User: How can a nanobody cover a site on a YqcC family protein where greasy side chains lie among charged ones, across helices and loops?

The target is: MSQHLSLLLADIMQALKQAGLYSRQPPSPQAMASSMPFCCDSMPLEQWLQFILIPRLQAMLAAGQPLPNKVAILPMAEQVYAGRDEKIQPLLAAITRLDLCLNKP

The starting binder is: EVQLLESGGGEVQPGGSLRLSCAASGFTVSSYLMSWYRQAPGKQREWVSTIKSDGSTYYAESVKGRFTISRDNAKNTLYLQMSSLRAEDTAVYYCARFNLRGVFENLSDGGVVWGQGTLVTVKP

In silico complex, binder last:
Amino acid sequence: MSQHLSLLLADIMQALKQAGLYSRQPPSPQAMASSMPFCCDSMPLEQWLQFILIPRLQAMLAAGQPLPNKVAILPMAEQVYAGRDEKIQPLLAAITRLDLCLNKP
Amino acid sequence: EVQLLESGGGEVQPGGSLRLSCAASGFTVSSYLMSWYRQAPGKQREWVSTIKSDGSTYYAESVKGRFTISRDNAKNTLYLQMSSLRAEDTAVYYCARFNLRGVFENLSDGGVVWGQGTLVTVKP
């Protein structure tokens, strides 16, 4: 589980780079504090993936905390990125694998 | 079965008004965080507005002062009142339901539920 999850998170990061959605600078502290789903009021979805989701899953894994298990990031990503070119497809595939991994019984 | 059905889209002149509706079935709209999104041709779907279960409302900077989100609990329906419409508001508008319960902030427990969308066209 933990090695597999770490690889999936690395895959998402690489897929963000391949899609041209990787950012070198994080959102502001105010944007990072959003209580909205996917921080939708303060950052694009790709920045939520890069700066919120991945680091928090890594921290939970390192702390031995239970991981979320009713996760459906793909339905959000599929609709947000609908109509993007082929470069988005590796990101959607990596998100699919993450959703499947986290939702295992 | 959880379903969201948007309506009220159409063609409008710049400066005009429209009210969008999102009829919900299978759940109570006031129990969830409900949002409007929109997607213009060739662009990613973007957030427009949110009403939380406690009634607090939030708006994207691009629509503040022009759009109003509301709900009618008796009709189990979400609304978006749009005024002072501009060409850049042309998009398919979607309602969305989120459930922010769980151990992970900013992540919807059980995922997002989308409607099919309603088209708004603001003519030049």

Advisor: It has to fit the nonpolar surface while leaving polar groups with partners or access to water. None of these binders has been made or tested, so all structures and outcomes are predictions. Numbering is sequential along each chain, not an antibody scheme.

User: With the start as the baseline, is changing glycine 110 to valine and valine 112 to tryptophan in CDR3 an upgrade or a downgrade?

Advisor: A large predicted downgrade. Gly110 makes a backbone hydrogen bond with target Lys70, and Val112 rests against target Pro75 and Met76. Added bulk may crowd both spots, but the variant cannot be placed reliably.

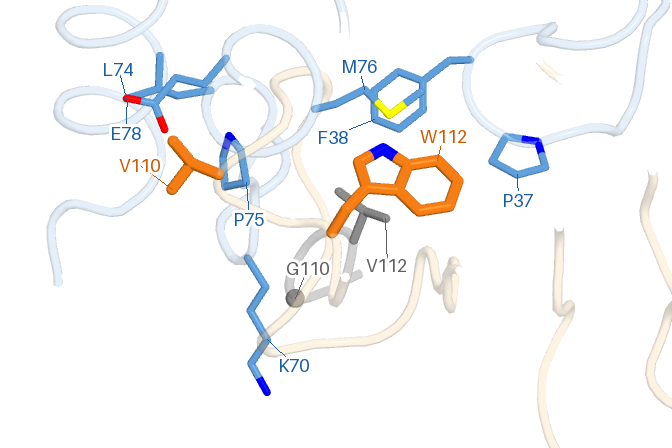
Glycine 110 to valine and valine 112 to tryptophan, overlaid near target Lys70, Pro75 and Met76, with old side chains gray, new ones orange and target residues blue. Only one of the repeated predictions is pictured each time, with dashes for its possible hydrogen bonds; the description keeps to bonds found in a majority of the models.

User: Do phenylalanine 98 to glutamine and glycine 110 to leucine strengthen binding?

Advisor: No, predicted binding gets much weaker. In CDR3, Phe98 nestles against target Pro37, Phe38 and Met76, a greasy patch that probably suits glutamine poorly. The new pose is uncertain, and either substitution could be responsible.

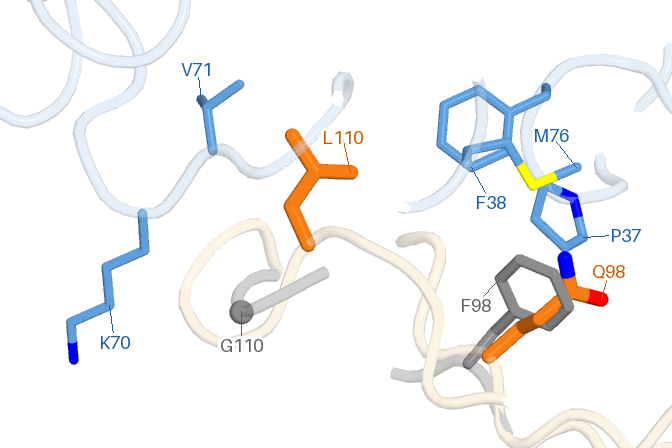
Phenylalanine 98 to glutamine and glycine 110 to leucine, overlaid near target Phe38, Lys70 and Met76.

User: Verdict on phenylalanine 104 to leucine with leucine 107 to phenylalanine?

Advisor: Strongly detrimental, as modelled. CDR3's Phe104 covers target Leu53, Arg56, Leu57, Met60 and Pro68, while Leu107 meets target Phe38, Trp48 and Val71. The swap preserves composition yet yields no dependable pose, suggesting that shape matters.

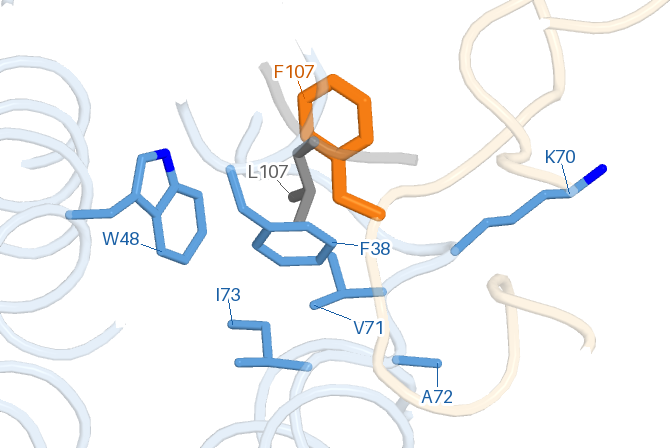
Leucine 107 to phenylalanine, overlaid near target Phe38, Trp48 and Val71.

User: Is glutamate 105 to aspartate with glycine 111 to glutamate an upgrade or a downgrade?

Advisor: A predicted downgrade. CDR3's Glu105 forms a salt bridge with target Arg56, and Gly111 grazes target Ala72. Aspartate may fall short, or the new glutamate may lack room; the variant's contacts are unresolved.

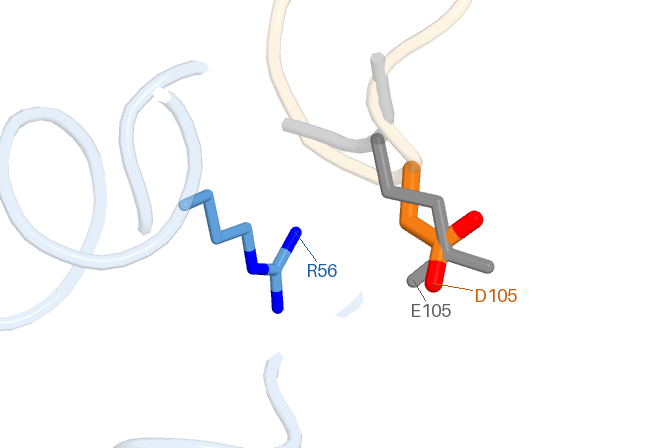
Glutamate 105 to aspartate beside target Arg56.

User: Do phenylalanine 104 to leucine and leucine 107 to lysine strengthen binding?

Advisor: No, computed binding is far weaker, with no trustworthy placement. Shrinking the side chain beside target Leu53 and bringing a charge toward target Phe38 and Trp48 could both be costly.

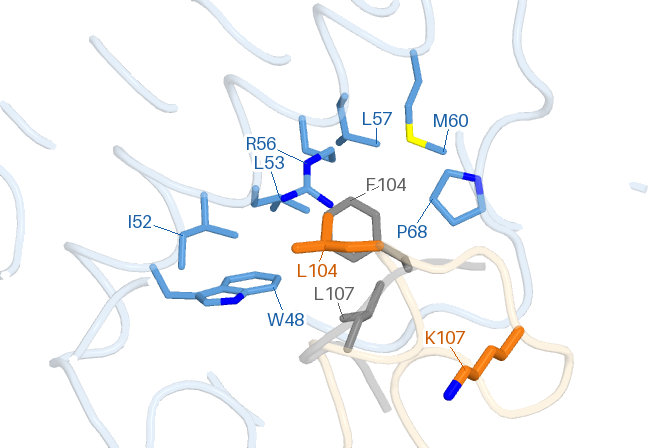
Phenylalanine 104 to leucine and leucine 107 to lysine near target Trp48, Leu53 and Arg56.

User: Verdict on phenylalanine 104 to tyrosine with asparagine 106 to tyrosine?

Advisor: Predicted to be very detrimental. CDR3's Asn106 hydrogen-bonds to the target backbone at Ser34, Met36 and Phe38. A ring might disrupt that arrangement, while Tyr104 brings a hydroxyl to a mostly nonpolar patch. No reliable structure settles it.

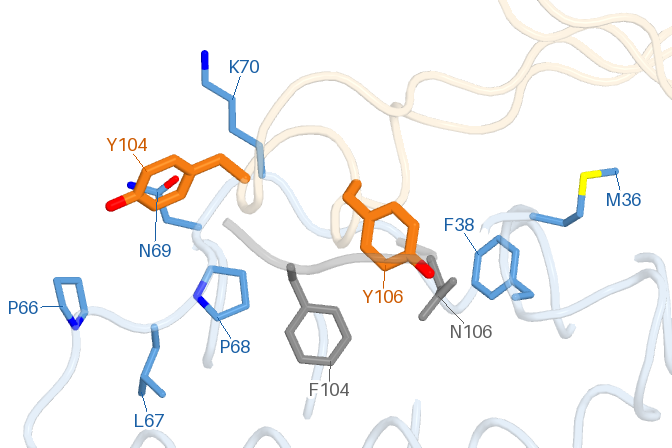
Phenylalanine 104 to tyrosine and asparagine 106 to tyrosine, overlaid near target Met36, Phe38 and Pro68.

User: Is tyrosine 58 to lysine with asparagine 106 to isoleucine an upgrade or a downgrade?

Advisor: A large predicted upgrade, and both substitutions enter the baseline. In CDR2, Lys58 keeps tyrosine's contact with target Met36 and adds a salt bridge to target Asp41. Ile106 trades asparagine's hydrogen bonds for nonpolar contact with target Phe38. Either could drive the gain.

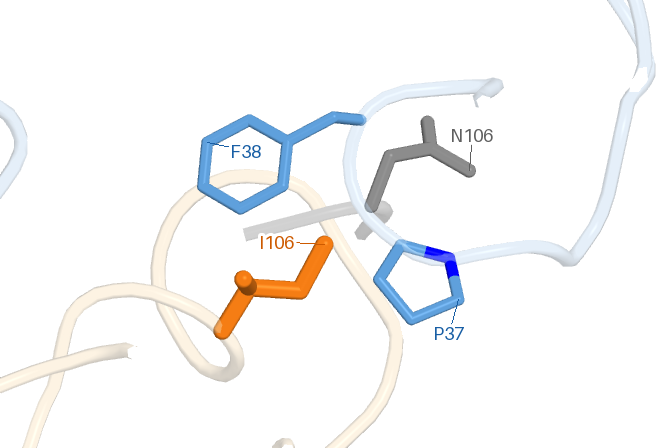
Asparagine 106 to isoleucine, overlaid near target Pro37 and Phe38.

User: Do leucine 107 to isoleucine and valine 112 to alanine strengthen binding?

Advisor: No, expected binding drops sharply. Isoleucine branches closer to the backbone and may fit target Phe38 and Trp48 poorly, while alanine offers less surface to target Pro75 and Met76. The resulting pose is unclear.

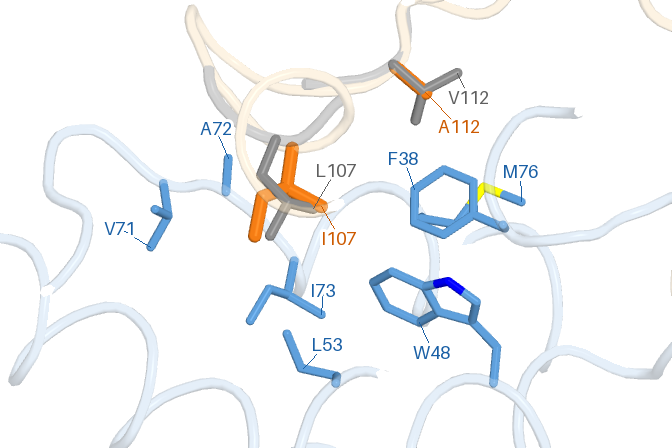
Leucine 107 to isoleucine and valine 112 to alanine near target Phe38, Trp48 and Met76.

User: Verdict on threonine 50 to isoleucine with serine 108 to aspartate?

Advisor: Neutral in the predictions, so the baseline stays. CDR2 position 50 still touches target Met36, and CDR3 position 108 still only brushes target Lys70. Met36 gains contact with binder Lys52 but loses binder Trp47 and Lys58, perhaps an even trade.

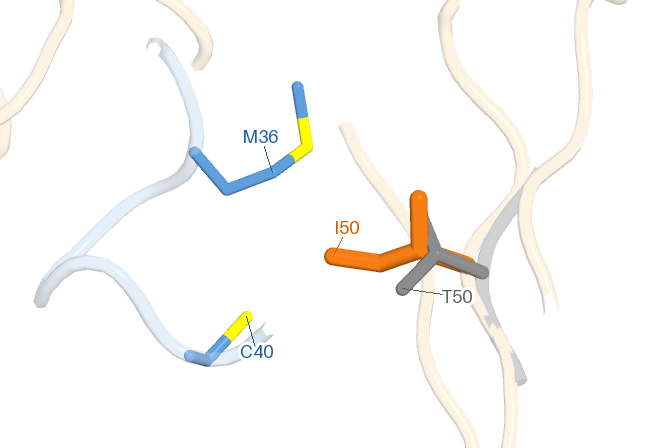
Threonine 50 to isoleucine beside target Met36 and Cys40.

User: Is leucine 33 to glycine with leucine 107 to phenylalanine an upgrade or a downgrade?

Advisor: A steep downgrade, as computed. Glycine removes CDR1's contact with target Pro37. Phe107 keeps target Phe38 and Val71 but exchanges Trp48 for Ala72 and Ile73. The lost packing may outweigh the new.

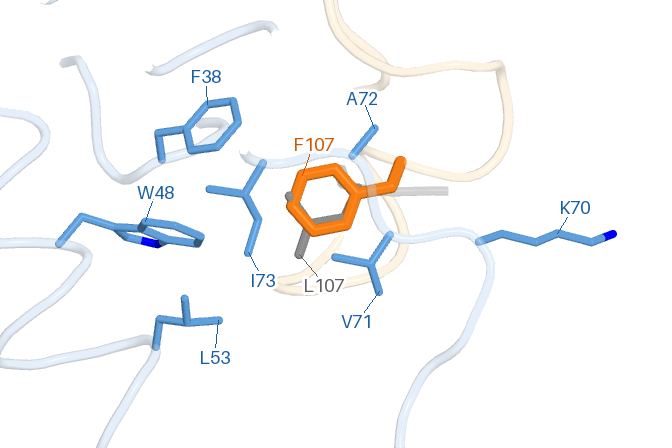
Leucine 107 to phenylalanine near target Phe38, Trp48 and Ile73.

User: Do lysine 58 to aspartate and leucine 107 to tryptophan strengthen binding?

Advisor: No, predicted binding gets weaker. The salt bridge to target Asp41 gives way to neighbouring negative charges, which probably repel. Trp107 also leaves leucine's partners for target Pro68, and binder Arg45 stops packing against target Val80.

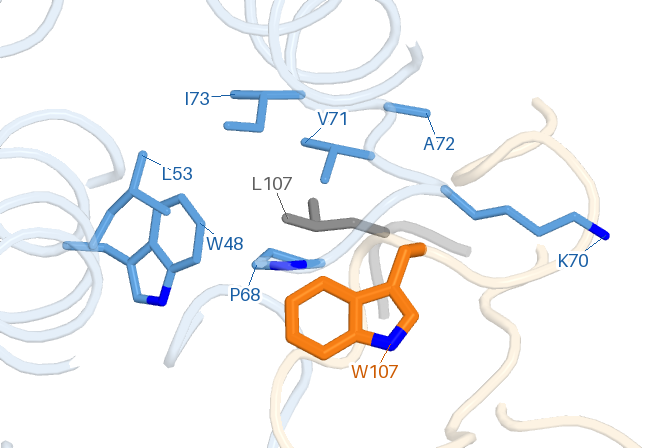
Leucine 107 to tryptophan near target Trp48, Pro68 and Val71.

User: Verdict on phenylalanine 98 to isoleucine with arginine 101 to alanine?

Advisor: Strongly detrimental, by prediction. Ile98 retains target Pro37 but loses Phe38 and Met76. CDR3 position 101 has no lasting target contact either way, so the missing ring is the likelier cause, though this trial does not isolate it.

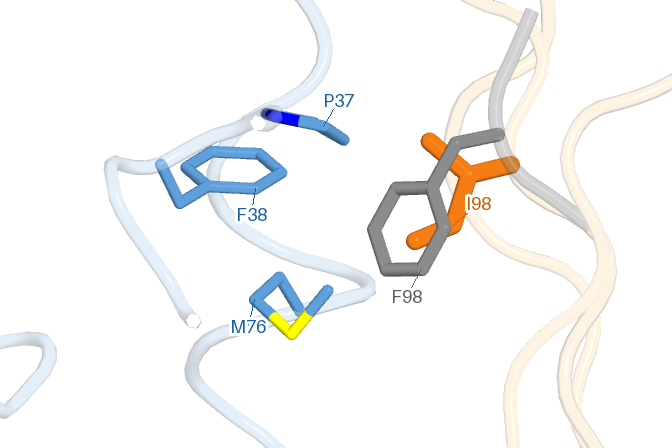
Phenylalanine 98 to isoleucine beside target Pro37, Phe38 and Met76.

User: Is leucine 33 to histidine with leucine 107 to serine an upgrade or a downgrade?

Advisor: A predicted upgrade, and both join the baseline. Position 33 moves from target Pro37 to Met36, while Ser107 gives up leucine's contacts. The pose shifts: binder Lys52 takes over from Trp47 and Lys58 against Met36, and Lys58 adds packing against target Asp41 and a hydrogen bond to its backbone. The benefit may come from this overall reseating.

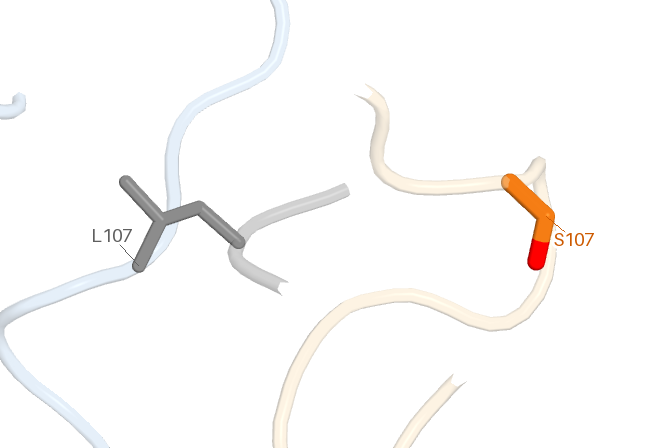
Leucine 107 to serine, with the old binder overlaid on the new pose and no target residue close enough to draw.

User: Do phenylalanine 98 to asparagine and arginine 101 to alanine strengthen binding?

Advisor: No, modelled binding is much weaker. Phe98 now contacts target Met36, Pro37, Phe38, Cys40 and Met76, whereas Arg101 only skims Pro37. Small, polar asparagine probably cannot replace the ring, although the variant's placement is uncertain.

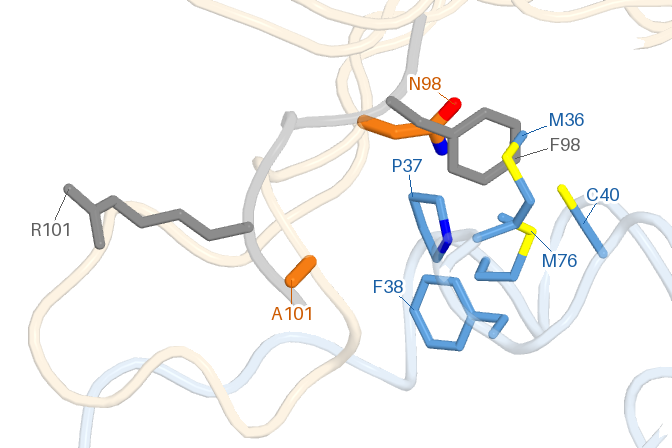
Phenylalanine 98 to asparagine and arginine 101 to alanine near target Pro37, Phe38 and Met76.

User: Verdict on glutamate 105 to lysine with isoleucine 106 to valine?

Advisor: Predicted to be neutral, and neither is kept. In the shifted baseline, Glu105 only grazes target Lys70, and Ile106 skims target Lys70, Val71 and Ala72. Neither replacement holds a contact, which may explain why even a charge reversal is tolerated.

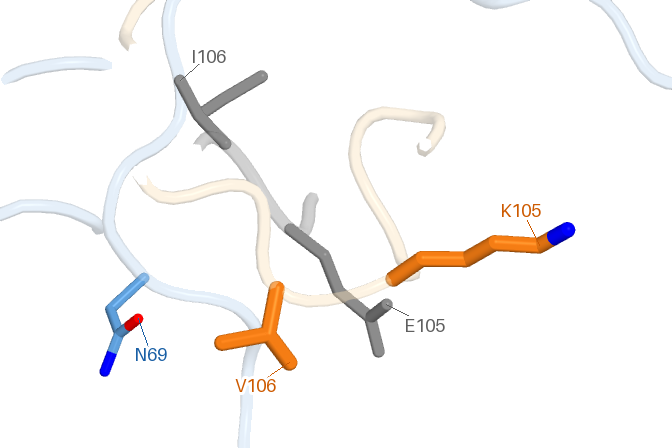
Glutamate 105 to lysine and isoleucine 106 to valine, overlaid near target Asn69.

User: Is phenylalanine 104 to glutamate with isoleucine 106 to tyrosine an upgrade or a downgrade?

Advisor: A computed downgrade. Glu104 loses the ring's hold on target Leu53, Arg56, Leu57 and Pro68. Tyr106 may partly compensate, reaching target Trp48, Leu53, Pro68 and Val71 and hydrogen-bonding to Arg56. However, binder Val103 loses target Phe38 and Trp48, and binder Trp114 loses its hydrogen bond to target Pro75.

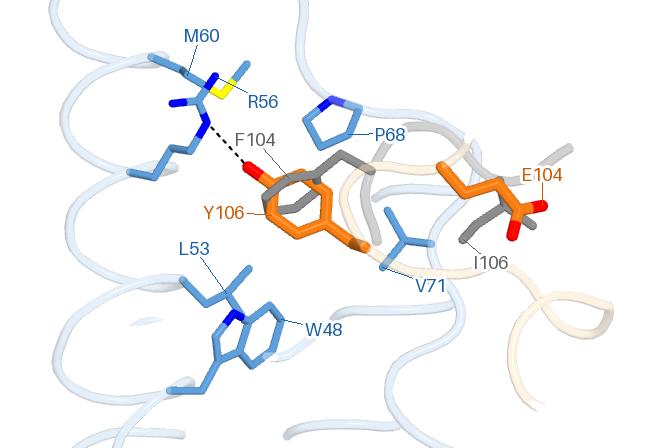
Phenylalanine 104 to glutamate and isoleucine 106 to tyrosine, overlaid near target Trp48, Leu53 and Arg56.

User: Which design ranks best overall?

Advisor: The one carrying His33, Lys58, Ile106 and Ser107. It is predicted to bind far better than the start, with a confidently modelled interface.

Its sequence is: EVQLLESGGGEVQPGGSLRLSCAASGFTVSSYHMSWYRQAPGKQREWVSTIKSDGSTKYAESVKGRFTISRDNAKNTLYLQMSSLRAEDTAVYYCARFNLRGVFEISSDGGVVWGQGTLVTVKP

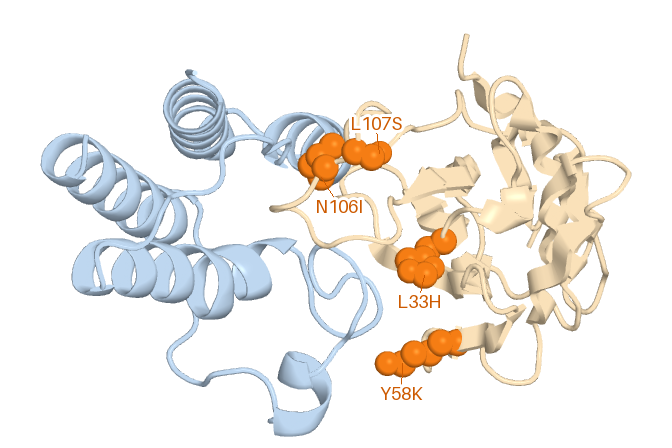
The final complex, with the target pale blue, the binder pale orange and side chains that differ from the start as orange spheres.

User: What does this target want from a binder?

Advisor: The predictions favor two aromatic anchors: Phe98 against the target's Met36 to Phe38 stretch and Met76, and Phe104 against target Leu53, Leu57 and Pro68. Nonpolar Val103 and Val112 extend that packing, and positive Lys58 complements target Asp41. The framework contributes untested contacts too, with Tyr37 and Trp114 on target Met76, and Gln44 and Arg45 hydrogen-bonding to target Arg84 and Gln79 respectively.

They disfavor designs that shrink the anchors or make them polar, put a negative charge beside target Asp41, or enlarge binder Gly110 or Gly111. Position 107 seems to depend on context, with leucine packing in one pose and serine standing free in the other. Because the substitutions come in pairs, each single-position preference remains an inference.